Scientist: The surface our nanobody covers is an exposed strand, with neighbouring loops and helices, on a DUF1450 domain-containing protein from Tissierellales.

The target is: MKVGIKYCGGCNSRFDRTSIVDKIKSDYKEFEFSYAIESEEYDFIIVINGCHIACAGLQDLKSKRGFLIIRDDDYKNIREKIDRMKE

The starting nanobody is: EVQLVESGGGLVQPGGSLTLSCAASGFSFHILRMAWYRQAPGKKRELVAGIRYDGSTKYMDSVKGRFTISRDNAKNSVYLQMNSLRAEDTAVYYCATSDIDIILANFRQRDMALWGQGTLVTVSS

Co-folded model of the target and the binder:
Amino acid sequence: MKVGIKYCGGCNSRFDRTSIVDKIKSDYKEFEFSYAIESEEYDFIIVINGCHIACAGLQDLKSKRGFLIIRDDDYKNIREKIDRMKE
Amino acid sequence: EVQLVESGGGLVQPGGSLTLSCAASGFSFHILRMAWYRQAPGKKRELVAGIRYDGSTKYMDSVKGRFTISRDNAKNSVYLQMNSLRAEDTAVYYCATSDIDIILANFRQRDMALWGQGTLVTVSS
């Protein structure tokens, strides 16, 4: 699957976003990850939102299955939601 | 504390019109994917119409041309304009959305995590 990564927010992150993305890449090696850009279409897009302000620009991204918005480092919950996106 | 509250249901004659509203509260995002479902007595809940965050829409075949889903992002609200109502449209109508962390492109009922309490529409002479 082609999976986009979008970092979002203009504030201090409440969790280590790089660590979460590294865990996801390690556990889902079958996925092709890249930073999300508007000219590409993805199977789904993971949005890393390190704070609680709204994430702008999602309307301009192309995703076949939708978006997963990560707001914390509860990795068990994140895995469950990634697995739903695969269906 | 995300809540969905439907309104606008009532009794209407065949051929009449109603507008349903669904107000969302407690959301920090302005990106909404919303759907209307309905359930008639003794039947399964079925998708009526959906609107995606980019404004694209989906309708069940039996309501195409009669029903229009729309959204007002400033009011955090979704509407269902129902025209040319028929007896078969009698049902409890529910608005629904996915988990606030997941903005799905499809409208599978199992992916809907948040549901309103419903508003009754009765189409009868």
């Amino acid at each position: 699957m082609k999976v986009g990564i979008k970092y979002c927010g203009g504030c201090n992150s409440r969790f280590d976003r790089t660590s979460i993305v590294d865990k996801i890449k390690s556990d889902y090696k079958e996925f092709e990850f890249s930073y999300a850009i508007e000219s590409e279409e993805y199977d789904f897009i993971i949005v890393i939102n390190g704070c609680h302000i709204a994430c702008a620009g999602l309307q301009d991204l192309k995703s076949k299955r939708g978006f997963l918005i990560i707001r914390d480092d509860d990795y068990k919950n994140i895995r469950e939601k990634i697995d739903r996106m695969k269906e | 504390e995300v809540q969905l509250v439907e309104s606008g249901g009532g009794l209407v004659q065949p051929g009449g019109s109603l507008t349903l509203s669904c107000a969302a509260s407690g959301f920090s995002f302005h990106i909404l994917r919303m759907a209307w479902y309905r359930q008639a007595p003794g039947k399964k809940r079925e998708l009526v119409a959906g609107i995606r965050y980019d404004g694209s829409t989906k309708y069940m075949d039996s309501v195409k041309g009669r029903f229009t889903i729309s959204r007002d992002n400033a009011k955090n609200s979704v509407y269902l304009q129902m025209n040319s109502l028929r007896a078969e449209d009698t049902a409890v109508y529910y608005c629904a959305t996915s988990d606030i962390d997941i903005i799905l492109a499809n409208f599978r009922q199992r992916d809907m995590a948040l549901w309103g309490q419903g508003t009754l529409v009765t189409v009868s002479s």

How do they meet?

Colleague: Numbering sequentially along each chain, the binder's CDR3 residues D101, I103 and A105 pair backbone to backbone with target I69, F67 and R65, while CDR1 and CDR2 lie around target L58. All structures and binding effects here are computed, not measured. Each variant is compared with the reference, the best design so far.

Scientist: Briefly, what does the binder mutation I103Q do to binding?

Colleague: Essentially nothing, by prediction. Glutamine keeps the backbone bond to target F67 but loses isoleucine's packing against F67 and I69. Binder I100 also loses its bond to target R71, while binder I31 gains contact with I69, perhaps compensating.

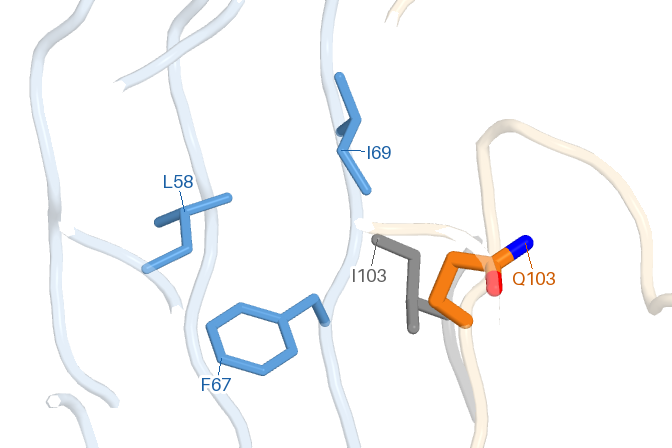
I103Q beside target L58, F67 and I69, with the old side chain gray, the new one orange and target residues blue. The close-ups each come from a single predicted structure, whose polar contacts are dashed; the text counts only contacts that most of the models share.

Scientist: Does binding rise after A105N?

Colleague: Yes, predicted binding rises, and this becomes the reference. Asparagine keeps alanine's contacts with target R65 and adds hydrogen bonds to the backbone of S63 and K64. Its amide probably secures CDR3 against that loop, as a methyl group cannot.

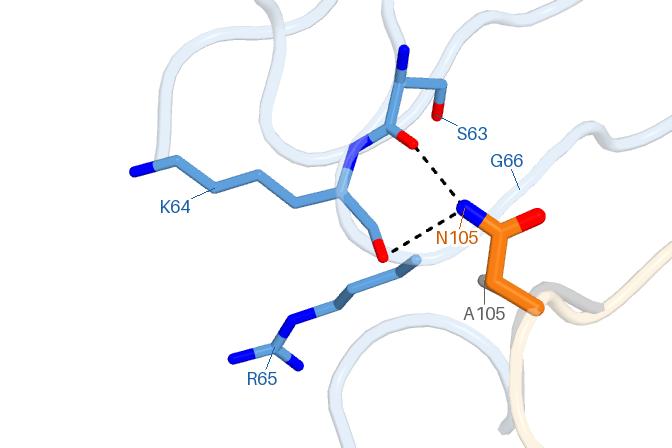
A105N beside target S63, K64, R65 and G66.

Scientist: Is the H30S variant stronger or weaker than the reference?

Colleague: Stronger in the model, so it is kept. Histidine had no steady contact from this CDR1 position. Serine grazes target Q59, and binder I31 now rests against Q59 too, suggesting that a smaller residue lets the loop settle closer.

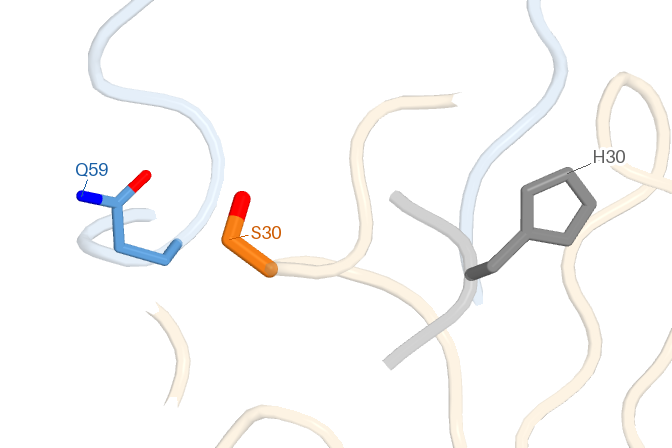
H30S near target Q59, with the old binder laid onto the new pose.

Scientist: And D101E?

Colleague: No appreciable effect is predicted, so aspartate stays. The longer glutamate retains the backbone bond to target I69 and the salt bridge to K81, but gives up the bridge to R71.

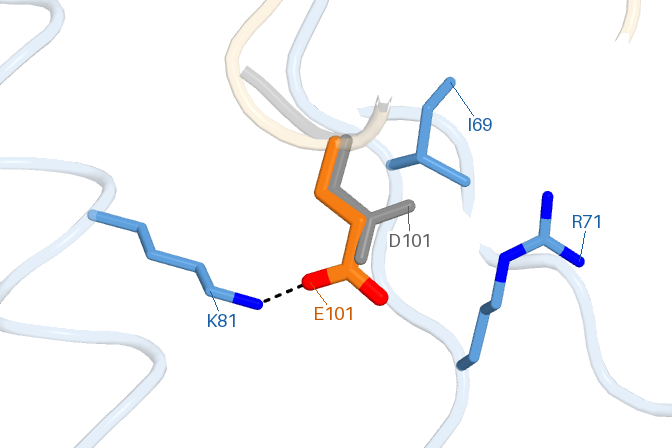
D101E beside target I69, R71 and K81.

Scientist: Does I103F raise binding?

Colleague: No, computed binding falls sharply. Isoleucine fitted against target F67 and I69, whereas this variant cannot be placed reliably. The ring may be too bulky, but there are no new contacts to confirm that.

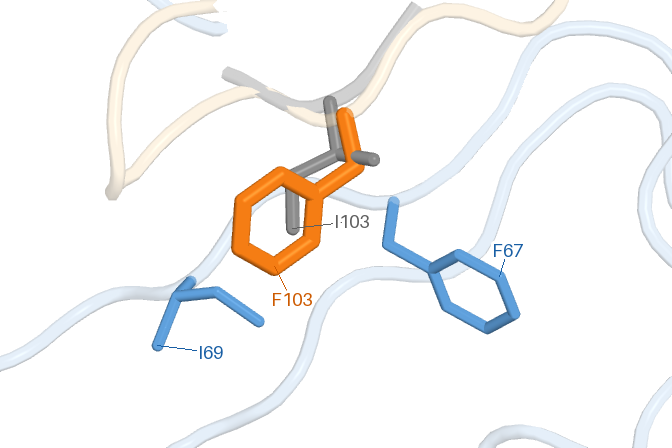
I103F beside target F67 and I69.

Scientist: Which describes S28T+D101E+I102L+Q109E, stronger or weaker?

Colleague: A stronger predicted binder, and all four mutations carry forward. Where isoleucine touched only target K81, L102 lies along K81, R84 and M85 of the helix. Binder E101 keeps its backbone bond and both salt bridges, and adds packing against target I69. Binder positions 28 and 109 make no steady contact before or after. Broader helix coverage is plausible as a cause, but no mutation earns individual credit here.

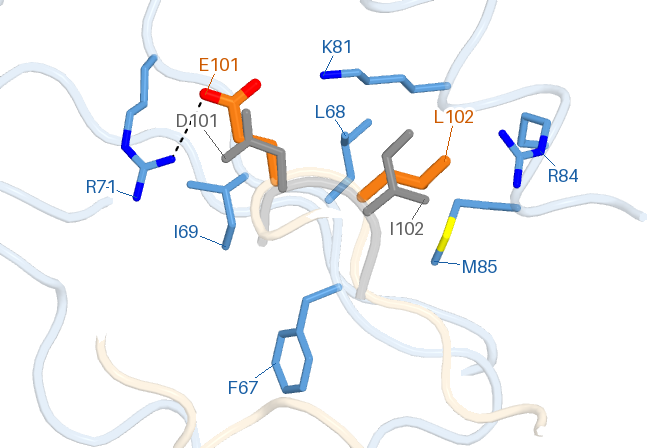
D101E and I102L among target I69, R71, K81, R84 and M85.

Scientist: What does I103Q do on this reference?

Colleague: It greatly impairs predicted binding. Again the backbone bond survives while packing on target F67 and I69 disappears. Binder I31 shifts from target Q59 to I69, and binder D99 gains a salt bridge to target K81, but binder E101 approaches the like-charged target D72. That repulsion might explain why a previously tolerated mutation now costs so much.

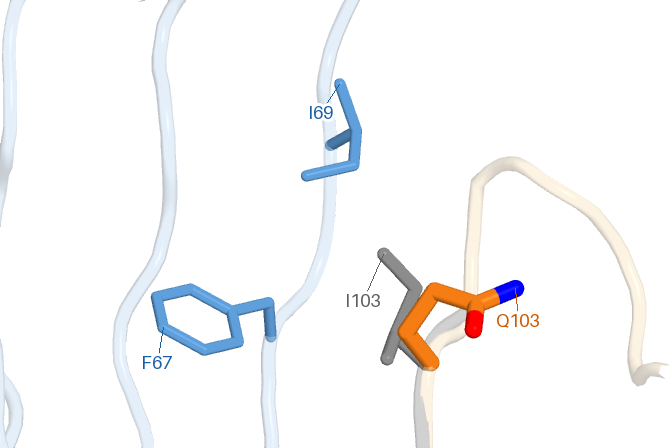
I103Q beside target F67 and I69.

Scientist: Does binding rise with T28D+L102D+N105V+R108D?

Colleague: No, it is predicted to fall, and the binder shifts. D102 leaves the target helix for F44 and a salt bridge with R65, while V105 loses all of asparagine's loop contacts. D28 only skims the target, and D108 loses a faint contact. Binder F27 and L32 gain packing, but Y53 loses its hold on target Q59 and L61. The new contacts apparently cannot replace the old.

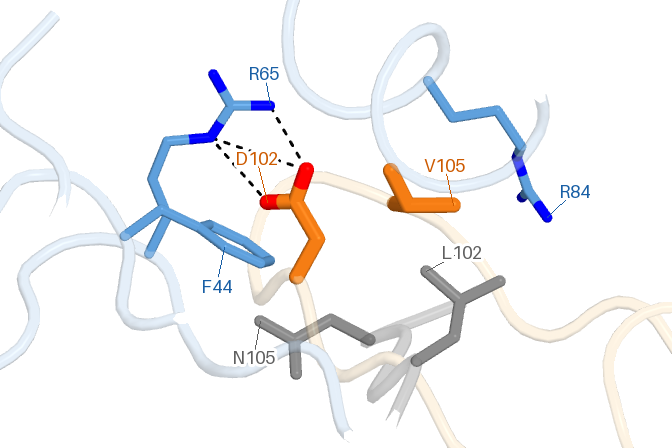
L102D and N105V near target F44, R65 and R84, with the old binder laid onto the new pose.

Scientist: Is D99S+L102W+I103P+L104P stronger or weaker?

Colleague: Far weaker by prediction, with no dependable bound structure. The original residues touched both the target strand and its K81 to M85 helix. Proline lacks a backbone amide hydrogen and could disrupt strand pairing, though the four effects cannot be separated.

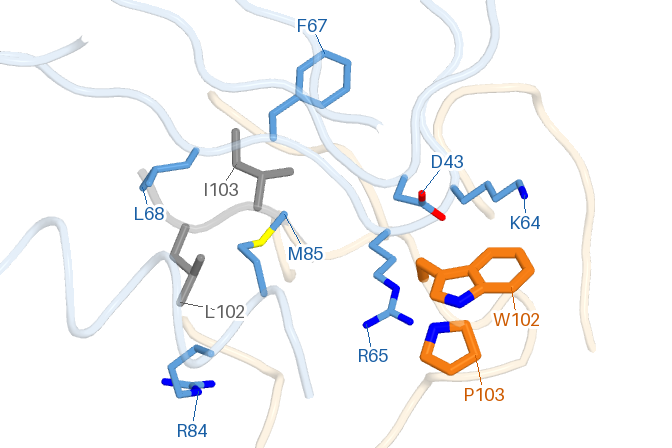
L102W and I103P near target R65, F67, L68 and M85, with the variant laid onto the earlier pose.

Scientist: How does R33T+N106S+R110E affect binding?

Colleague: It improves predicted binding, giving a new reference. Of these binder residues, only R110 brushed the target, at R84, and none of the replacements makes steady contact. Binder S30 settles against target Q59, while N105 loses its bond to target S63 and packing on K64. The contacts don't explain the gain, though less positive charge may suit this lysine- and arginine-rich surface.

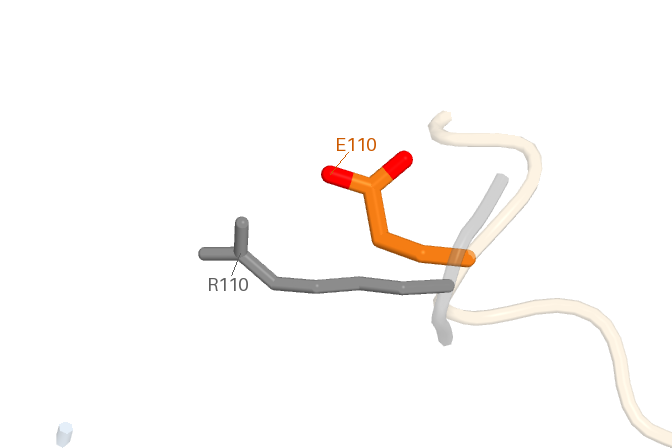
R110E, with no target residue close enough to be drawn.

Scientist: Does E101H+I103E+L104F increase binding?

Colleague: No, modelled binding drops steeply, and no reliable arrangement emerges. The mutations remove the acid paired with target K81, put a charge where isoleucine met F67 and I69, and enlarge the residue against M85. Any of these could contribute.

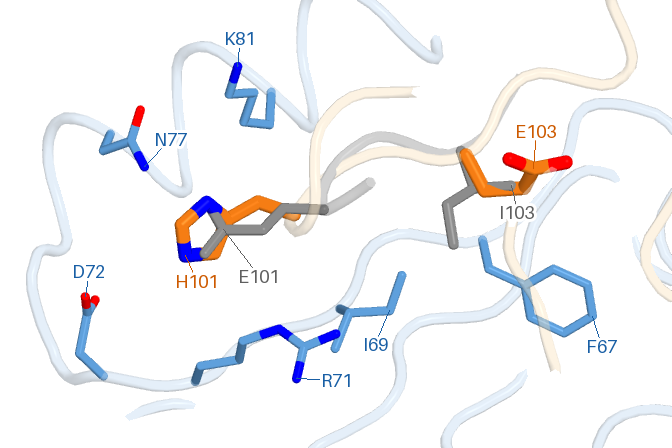
E101H and I103E near target F67, I69, R71 and K81.

Scientist: Stronger or weaker with L32G+I100P+L102V+L104P?

Colleague: Much weaker, the model says. V102 still covers the target helix, but P104 loses leucine's packing on target M85 and merely brushes R65 and G66. Binder position 100 remains marginal and 32 still lacks steady contact. Binder S30 and I31 lose packing around target L58 and Q59, despite gains by binder Y53, D54 and E101. Glycine and proline may be reshaping the loops.

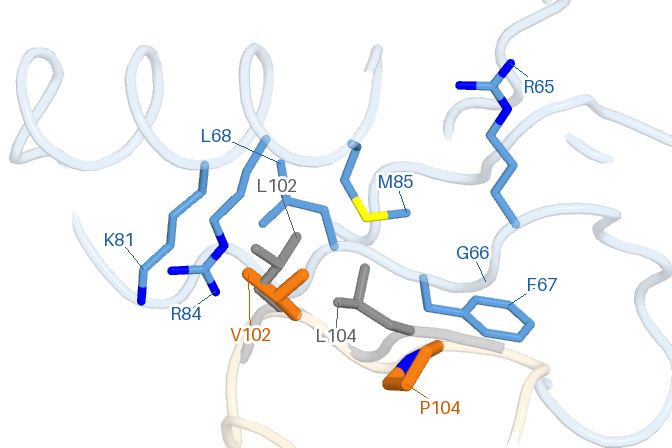
L102V and L104P near target R65, G66, K81, R84 and M85.

Scientist: What about T28D+Y53Q+L102D+L104V?

Colleague: It severely impairs predicted binding, leaving the placement uncertain. In CDR2, Y53 lay against target Q59 and F67 and hydrogen-bonded to the backbone of L61 and S63. Losing that ring, together with both leucines facing the target helix, probably removes too much nonpolar surface.

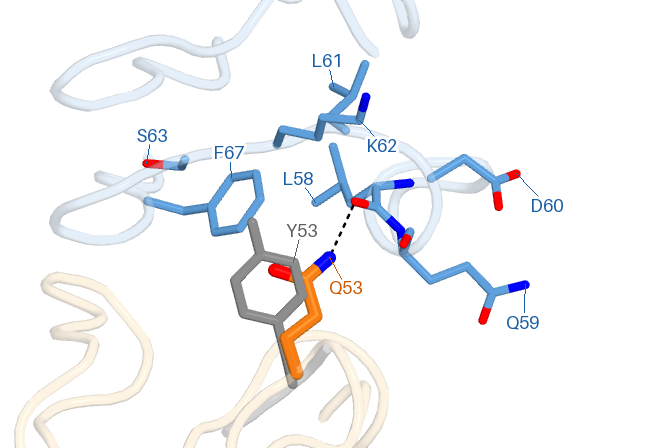
Y53Q near target Q59, L61, S63 and F67.

Scientist: Does binding go up with L102Y?

Colleague: No, it is expected to fall. Tyrosine keeps contact with target R84 and M85, bonds to their backbones and reaches F44. However, it leaves K81, and binder L104 loses target M85. The extra hydrogen bonds seem not to repay the displaced packing.

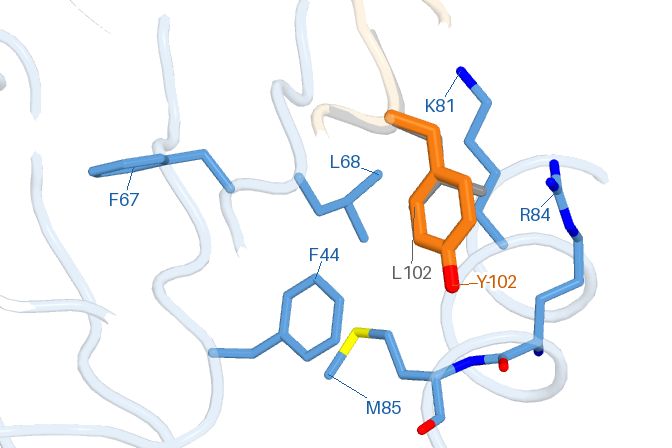
L102Y among target F44, K81, R84 and M85.

Scientist: Is L102I stronger or weaker?

Colleague: Neither; predicted binding is about equivalent, and leucine stays. Isoleucine now reaches the same target residues, K81, R84 and M85, which cautions against crediting leucine alone for the earlier gain.

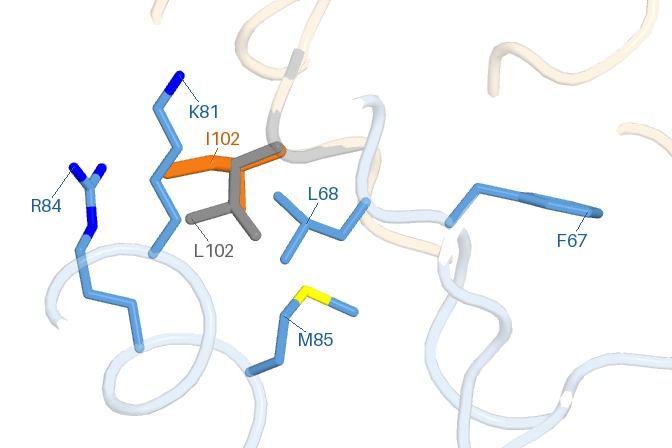
L102I beside target K81, R84 and M85.

Scientist: Briefly, I103S and binding?

Colleague: A large predicted loss, with no trustworthy bound structure. Small, polar serine presumably cannot replace isoleucine's hydrophobic contact with target F67 and I69.

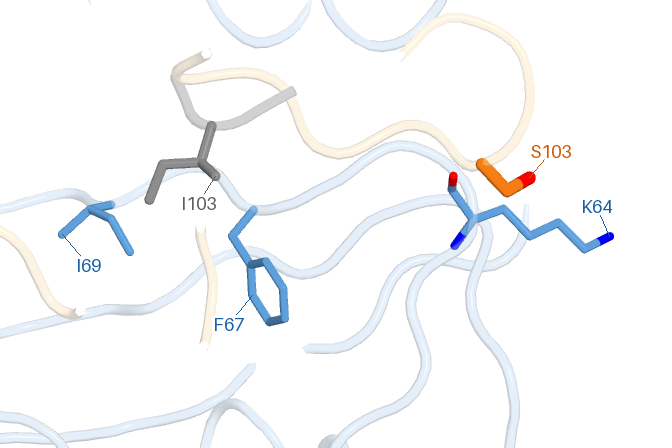
I103S near target K64, F67 and I69, with the variant laid onto the earlier pose.

Scientist: Does binding rise after N105E?

Colleague: No, it falls sharply in the prediction. Glutamate lies against target K64 and R65 and keeps the backbone pairing, but loses asparagine's hydrogen bond to the K64 backbone and forms no salt bridge. Despite its positive charges, this loop seems to prefer a hydrogen-bond donor.

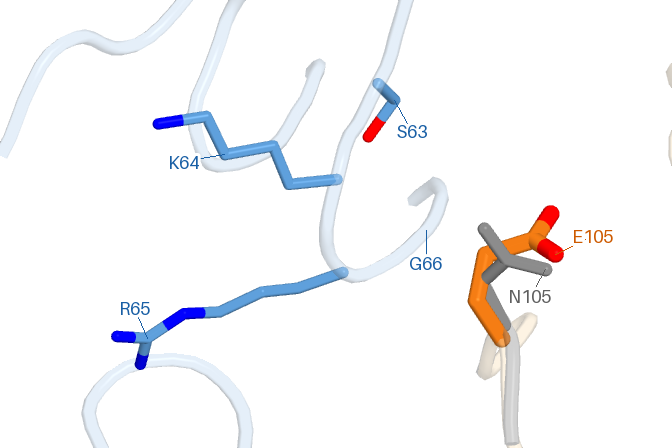
N105E beside target S63, K64, R65 and G66.

Scientist: Is the I31F variant stronger or weaker?

Colleague: Far weaker, as computed. Isoleucine in CDR1 spanned target L58, Q59 and F67, while phenylalanine reaches only L58. Binder S30 loses target Q59 and binder I103 loses F67, although L102 and N105 gain contacts. The ring probably disturbs the close fit shared by CDR1 and CDR3.

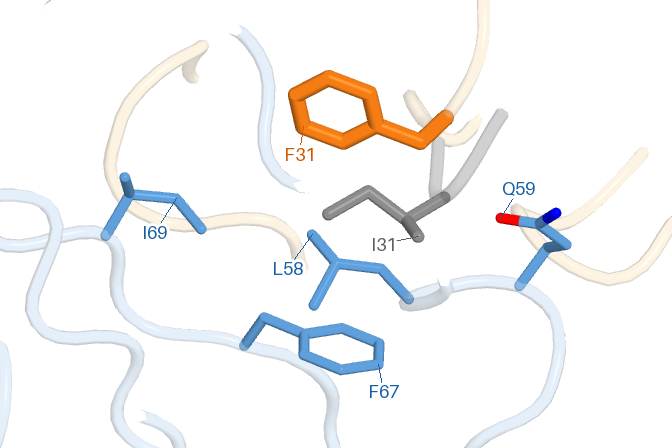
I31F among target L58, Q59, F67 and I69.

Scientist: Which design is best overall?

Colleague: The one carrying S28T+H30S+R33T+D101E+I102L+A105N+N106S+Q109E+R110E. It is predicted to bind far better than the start, with a confidently modelled interface.

Its sequence is: EVQLVESGGGLVQPGGSLTLSCAASGFTFSILTMAWYRQAPGKKRELVAGIRYDGSTKYMDSVKGRFTISRDNAKNSVYLQMNSLRAEDTAVYYCATSDIELILNSFREEDMALWGQGTLVTVSS

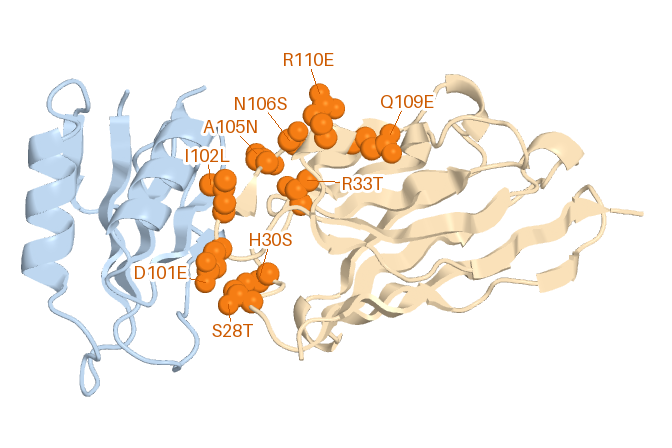
The whole final complex, with the target pale blue, the binder pale orange and side chains that differ from the start as orange spheres.

Scientist: So what does this target want from a binder?

Colleague: The predictions favor a CDR3 that pairs with the target strand through binder positions 101, 103 and 105. They favor an acid at 101 facing target K81, isoleucine at 103 against F67 and I69, and asparagine at 105 bonding to the loop backbone. Leucine or isoleucine at 102 and leucine at 104 cover the target helix. Small S30, branched I31 and aromatic Y53 complete the binder's hold around target Q59, and less positive charge at the periphery may help.

They disfavor aromatic replacements at binder positions 31, 102 and 103, glutamate at 105, and polar residues at 103, although the starting design tolerates glutamine there. Prolines in the pairing stretch and aspartate at 102 also look risky, though that evidence comes only from combined mutations.